Side-chain swaps in a minibinder against precorrin-2 dehydrogenase

The starting design was a helical minibinder of 78 residues, set against precorrin-2 dehydrogenase from Halalkalibacter oceani mainly through its first and third helices. All structures and binding outcomes described here were computed predictions, and none was measured.

Target sequence: MNELPVMINLAGKSVTVVGAGKVAARHLPKLLAAGVSSVVMISPRLNPELTGYLEQSEVTWMERTVTAEESFSSDLLLLTSDDHSLHQALYRNRRPSQWVYVATDPALSDFTFPLTVKKGKLLITVSTSGISPTYARRIKQRLVATLPEDSEQDLAFLEDVRQRVLSSQLPAAMRKQLLQQAAAEEFLRQPERERSFTLLLEEAIRNN

Starting design: MSEEELERQLAEVFEKETKYEYENSDDPLEKEKYRLIKEAREKGYTFRELGKVMKAARDANGDVAEEIIAALRKLLAQ

Co-folded model of the target and the binder:
């Protein structure tokens, strides 16, 4: 299966979701976190896990059945029901520019949702290209166990470092060196790392 | 639709469709999630209240089944 791992900003994009079951409940929060402008869920029934989203202005639930003759104008189309025959029909009706996720047939899908570990701004994804969800979950559990407890605080520090270094007018080689030095494990363990970096940056500025 | 009408429809879906979807799942975390939702319902929580708890867990942690289960267990321990 051909796959390109990417981070997608969905600001200004619209999504149609066919189905409102557990698959829809798994993916709707991801769409909202990506900044989607509009999500229309079409289903005669709503999984209780989705009730918390009914008050969000981006989310609309259309309480009806979808027929095989329909087509949609949204940027993304998520076919999340358990009716594969319906999905095949709707897939055939898709617009050329539309990106389609087909829960019942990953081979038809233009994109998929990998397993994700999130610790603050640290994001790790695990995909086995659909070969073994069980194996992928085991690897995810092992990765979670190895992540530093303070990785969120470390990344907040490094974010500040990056902002200060990139605005410093220092030569590119020196900026790269400072960023690498601040990210070193021994530097991150220092109790006064913010002050230590401030002194390091000030020295670099004085000498260039 | 009134809040009472929505709750009635959600209860019907829960007993007729969601029950079979979760009970027929081969994922033990989905089965545990269903069990906790059912227990919370028996204690008088509405689906709207449970939906807010589960949404808050997803907003904080992503769609991680273990975190949703932890949030439901915390609610039931109150």
């Amino acid at each position: 299966m051909n796959e390109l791992p990417v981070m997608i900003n969905l600001a200004g994009k619209s999504v149609t979701v066919v189905g409102a079951g557990k698959v829809a409940a798994r993916h709707l929060p991801k769409l909202l976190a990506a900044g989607v402008s509009s999500v229309v869920m079409i289903s005669p029934r709503l999984n209780p896990e989705l009730t918390g989203y009914l008050e969000q202005s981006e989310v609309t639930w259309m309480e009806r059945t979808v027929t095989a003759e329909e087509s949609f104008s949204s940027d993304l189309l998520l076919l999340t029901s358990d009716d594969h025959s319906l999905h095949q029909a709707l897939y055939r009706n898709r617009r050329p520019s539309q990106w389609v996720y087909v829960a019942t047939d990953p081979a038809l899908s233009d994109f998929t949702f990998p397993l994700t570990v999130k610790k603050g701004k640290l994001l790790i994804t695990v995909s086995t290209s659909g070969i073994s969800p069980t194996y992928a979950r085991r690897i995810k559990q092992r990765l979670v166990a190895t992540l530093p407890e303070d990785s969120e605080q470390d990344l907040a520090f490094l974010e500040d470092v990056r902002q200060r270094v990139l605005s410093s007018q220092l030569p590119a080689a020196m900026r790269k060196q400072l960023l690498q030095q601040a990210a070193a494990e021994e530097f991150l363990r220092q109790p006064e790392r913010e002050r230590s970096f401030t002194l390091l940056l000030e020295e670099a500025i004085r000498n260039n | 639709m009134s809040e009472e009408e929505l709750e009635r429809q959600l209860a019907e879906v829960f007993e007729k469709e969601t029950k079979y979807e979760y009970e027929n799942s081969d994922d033990p975390l989905e089965k545990e999630k269903y069990r906790l939702i059912k227990e919370a319902r028996e204690k008088g929580y509405t689906f709207r209240e449970l939906g807010k708890v589960m949404k808050a867990a997803r907003d904080a942690n992503g769609d991680v089944a273990e975190e949703i289960i932890a949030a439901l267990r915390k609610l039931l321990a109150q």

On binder helix 1, L10, V13, F14 and T18 lay along target R45, L46, P48 and T51, and E17 formed a salt bridge with target R45. Binder K33 and R58, from helices 2 and 3, converged on target E49. Two further salt bridges joined binder R48 to target E55 and binder D63 to target R26. Each trial applied one or more swaps to the best design so far, termed the parent, and only improvements were carried forward.

Trial 1. The K33H+R58D+E66D variant was compared with the parent, and its predicted binding was judged worse. Binder K33 and R58 had both formed salt bridges with target E49, whereas E66 had only grazed target K140 and Q141. The variant could not be placed reliably. Removing two positive charges and setting an acid beside target E49 was a likely cause, although no swap was tested alone.

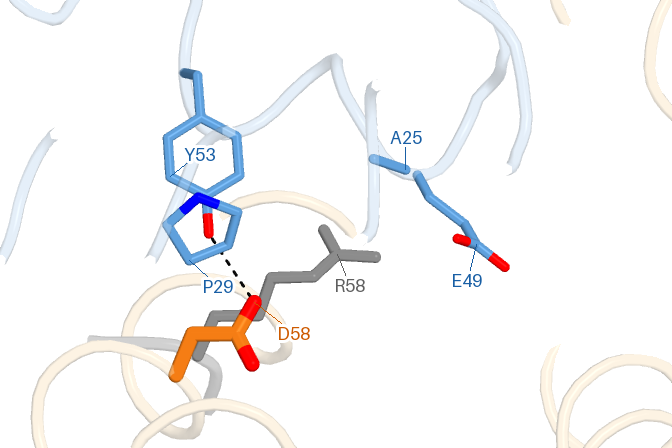
R58D near target A25, P29, E49 and Y53, with the old side chain in gray, the new one in orange and target residues in blue. Throughout, dashed lines are the polar contacts of just the one model drawn; the description keeps to bonds found in a majority of the models.

Trial 2. The binder was changed by E30Q+A65V, and predicted binding was enhanced. Binder E30 had rested against target K22, but Q30 kept no lasting contact, and position 65 had none before or after. On helix 1, L6, Q9 and V13 gained contacts with target W61, R45 and P48, respectively, while E17 lost its salt bridge. These exchanges did not clearly explain the gain. Both swaps entered the parent.

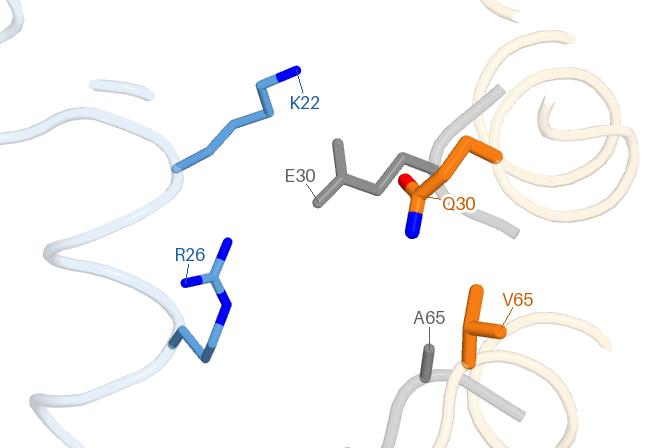
E30Q+A65V, shown with target K22 and R26.

Trial 3. Q9L+T46S left the modelled hold on the target looser than the parent's. Binder Q9 had lain against target R45 and W61 and hydrogen-bonded to target E63. Leucine, whose side chain cannot form that bond, only brushed target W61 and E63. The lost contacts may have mattered, but so may the change at binder loop position 46, although neither residue there engaged the target steadily.

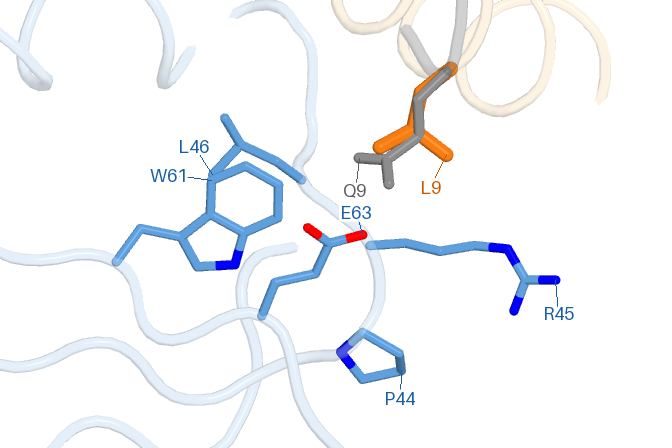
Q9L among target P44, R45, L46, W61 and E63.

Trial 4. The L6A+R58K swaps greatly reduced predicted affinity. In the parent, L6 had contacted target W61, and R58 had leaned on target P29 while pairing with target E49. No dependable binding arrangement emerged for the variant. Lysine retains the charge of arginine but lacks its reach and broad hydrogen-bonding group, and alanine removes most of leucine's nonpolar surface, so either swap could have been responsible.

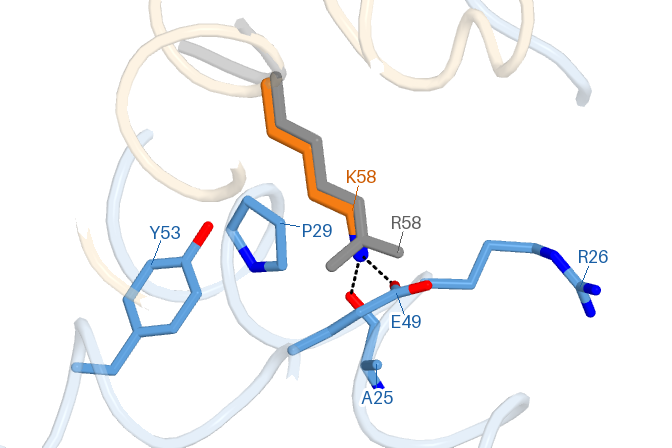
R58K near target A25, R26, P29, E49 and Y53.

Trial 5. Set against the parent, Q9L+V13T+F47V was predicted to bind better. Binder L9 now settled on target W61 and E63, and T13 met target L46 where valine had met R45 and P48. Binder V47 gave up phenylalanine's contact with target P48 and the backbone hydrogen bond to target T51, while binder F14 gained contact with both. Since Q9L had also featured in trial 3, its value may have depended on the accompanying swaps. All three were carried forward.

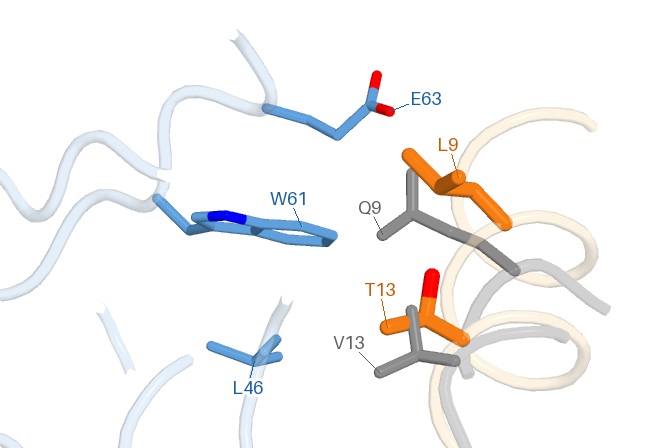
Q9L+V13T beside target L46, W61 and E63, with the old binder superimposed on the new pose.

Trial 6. The binder received L9F+L10R+K55R, and predicted binding was impaired. Binder F9 kept target W61 but not E63, and position 10 moved from target W61 to L54 and E55. Binder K55 had lain along target G52, Y53 and Q56, hydrogen-bonding to the last, whereas R55 reached target P29. The binder shifted, bringing its E7 near target E55. That repulsion and the lost hydrogen bond were plausible costs.

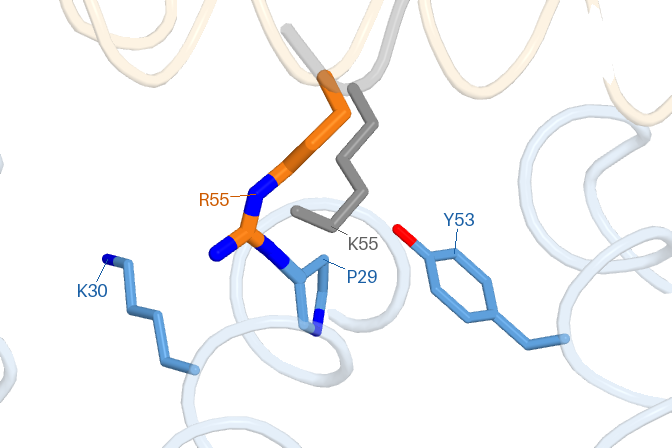
K55R near target P29, K30 and Y53, with the old binder superimposed on the new pose.

Trial 7. G51S+R58E left the predicted hold far looser. Binder R58 had hydrogen-bonded to the backbone of target A25, contacted target P29 and Y53, and paired with target E49, while binder G51 had skimmed target T51 and G52. The variant's position on the target was uncertain. Charge reversal beside target E49 probably contributed, though serine may also have crowded the interface.

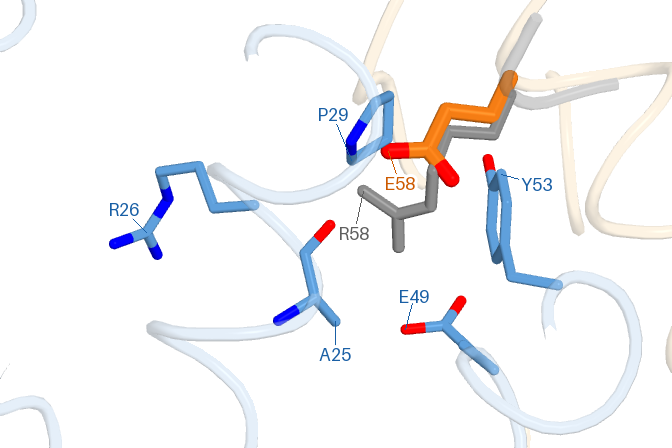
R58E near target A25, P29, E49 and Y53, with the variant superimposed on the parent's pose.

Trial 8. The E67G swap was roughly neutral with respect to predicted affinity. Neither glutamate nor glycine at this helix 4 position made persistent contact with the target, which presumably explained why losing the side chain mattered so little. The parent was retained.

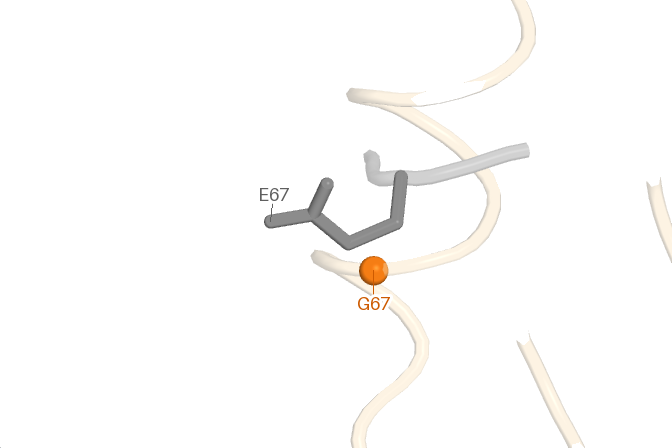
E67G, with no target residue close enough to be drawn.

Trial 9. The E17K variant was assessed against the parent, and its computed binding was far worse. Binder E17 had rested on target R45 and P48 and formed a salt bridge with the arginine. With lysine there, no reliable complex was obtained. This single swap isolated the importance of position 17, most likely because it turned attraction to target R45 into repulsion.

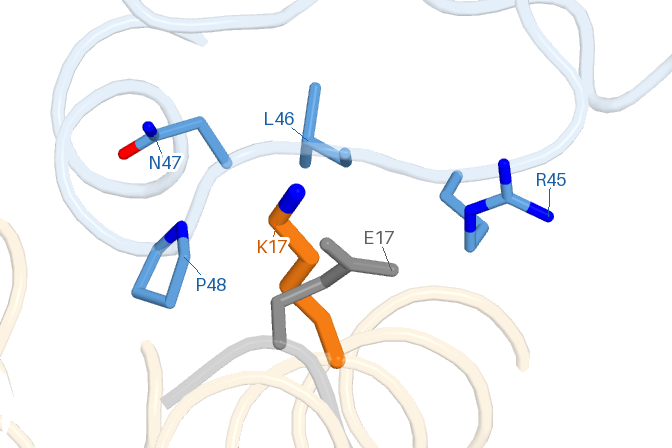
E17K beside target R45, L46, N47 and P48.

Trial 10. The binder was changed by L9Q+Q30E+V47F, and weaker predicted binding followed. All three swaps restored starting residues. Binder Q9 recovered its hydrogen bond to target E63, and F47 its contacts with target P48 and T51, but E30 sat near the like charge of target E49. Binder L10, T13 and F14 lost target W61, L46 and T51, respectively, suggesting that the recovered contacts did not offset a less favorable seating of helix 1.

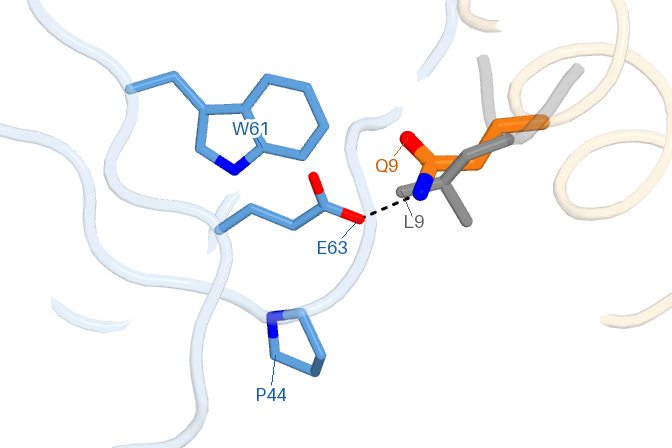
L9Q near target P44, W61 and E63, with the old binder superimposed on the new pose.

Trial 11. K19E+Q30E made the modelled hold on the target tighter. Binder position 19 had no regular partner in either form, and E30 only grazed target K22, where Q30 had made no lasting contact. The clearer change was at binder E21, which gained packing and a salt bridge with target K22. A more negative binder surface may have favored that lysine, but the two swaps were not separated. Both joined the parent.

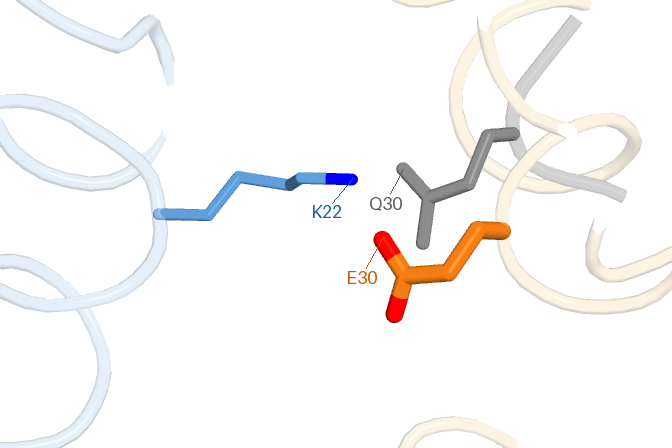
Q30E, shown with target K22.

Trial 12. The G51K swap sharply reduced expected affinity. Glycine on binder helix 3 had made only glancing contact with target T51 and G52, whereas lysine pressed on target G52 and Y53. The binder moved, its L9 losing target W61 and E63 and its L10 losing target W61. The absence of a side chain had apparently allowed a close approach that lysine obstructed.

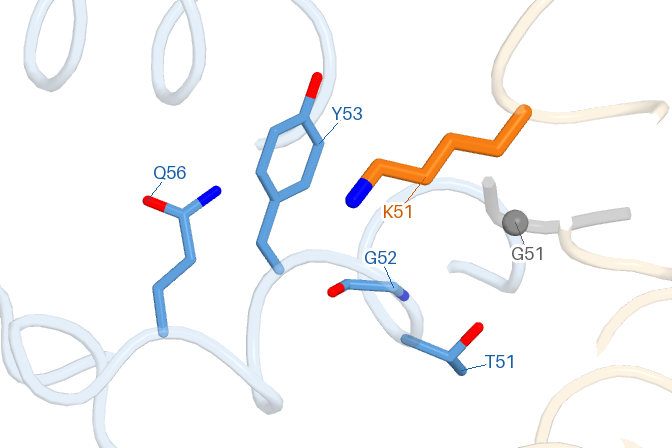
G51K against target T51, G52, Y53 and Q56.

Trial 13. Compared with the parent, E21T+D63E was predicted to bind less well. Threonine at binder position 21 forfeited the salt bridge to target K22. Binder D63 had paired with target K30, contacted target L115 and made backbone-mediated hydrogen bonds with target T116 and K140; the longer glutamate paired with target R26 instead. Keeping the charge thus did not preserve the loop's contacts, although either swap could account for the decline.

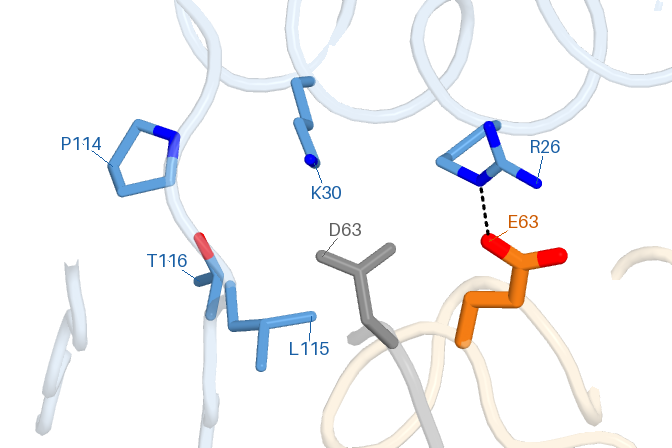
D63E among target R26, K30, P114, L115 and T116.

Trial 14. The binder was altered by V47Q+N61I, and predicted binding was severely impaired. Binder position 47 touched target T51 only lightly in both forms. Binder N61 had shared a backbone-to-backbone hydrogen bond with target K118, whereas I61 merely skimmed target T116, K118 and V144. A branched side chain may have disfavored the backbone shape needed for that bond, though a cost from glutamine could not be excluded.

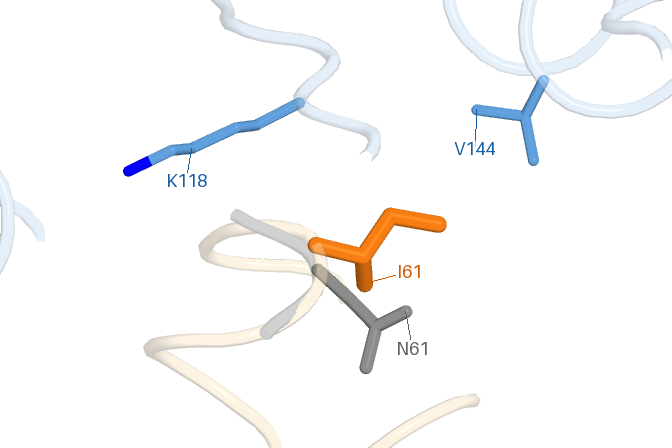
N61I near target K118 and V144.

Trial 15. V47I left the predicted hold tighter than the parent's. Isoleucine, larger by one carbon, packed against target T51, which valine had scarcely reached. Binder L6 gained target L54 and W61, and E21 gained a hydrogen bond to target N47, although binder L10 and T13 lost target W61. A modest increase in nonpolar bulk seemed to fill the space better, and the swap was kept.

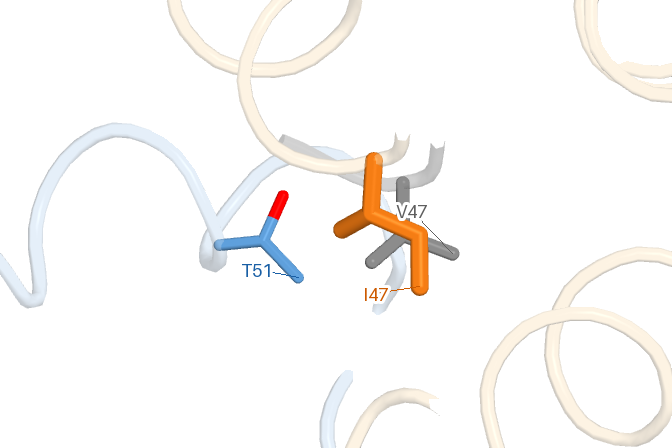
V47I beside target T51.

Trial 16. The G51L swap lowered predicted affinity by a wide margin. Leucine contacted target E49, whereas glycine had lain lightly by target T51 and G52. The binder was displaced, its L6 losing target L54 and W61 and its L9 losing target W61. Since a charged and a nonpolar side chain had each dislodged it, bulk at position 51 was the likely problem.

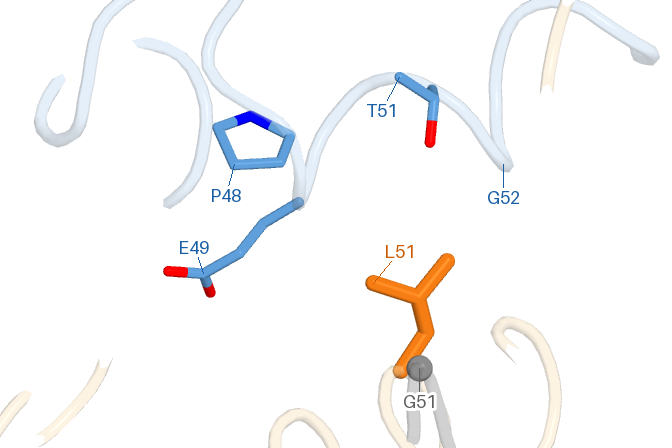
G51L near target P48, E49, T51 and G52, with the old binder superimposed on the new pose.

Trial 17. The T18V+I47F variant was weighed against the parent, and its modelled binding was judged far worse. Binder position 18 lost its slight contact with target P48, and F47 lay on that proline where isoleucine had engaged target T51. Binder F14 lost target T51, and E17 lost its packing on target R45 and P48. As in trial 10, the aromatic ring may have unsettled helix 1, but it was not tested alone.

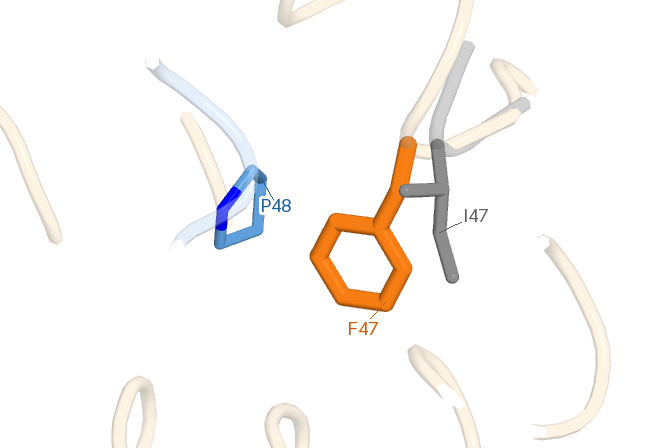
I47F beside target P48, with the old binder superimposed on the new pose.

The best design was that of trial 15, which was predicted to bind far better than the start and had a confidently modelled interface. Its net changes were Q9L+V13T+K19E+F47I+A65V, position 30 having returned to glutamate.

Final design: MSEEELERLLAETFEKETEYEYENSDDPLEKEKYRLIKEAREKGYTIRELGKVMKAARDANGDVVEEIIAALRKLLAQ

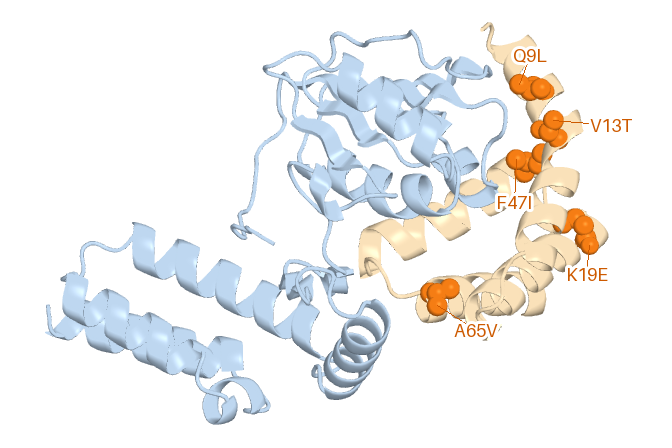
The final complex, with the target in pale blue, the binder in pale orange and side chains that differ from the start as orange spheres.

Overall, the predictions favored a nonpolar face on binder helix 1, with L6, L9 and L10 covering target L54 and W61, and F14 on target P48 and T51. On helix 3 they favored a close fit: isoleucine at position 47 to reach target T51, and glycine at position 51. Around these they favored complementary charges, with binder E17 near target R45, E21 near target K22, K33 and R58 against target E49, and R48 against target E55. Binder N61 and D63 extended the interface through backbone hydrogen bonds to target K118 and T116, with the aspartate also pairing with target K30.

The features most clearly disfavored, each shown by single swaps, were lysine at binder position 17 and a large side chain at position 51. Predicted binding also fell whenever binder R58, N61 or D63 was replaced or phenylalanine was returned to position 47, although those changes always came with others and so support a more tentative warning.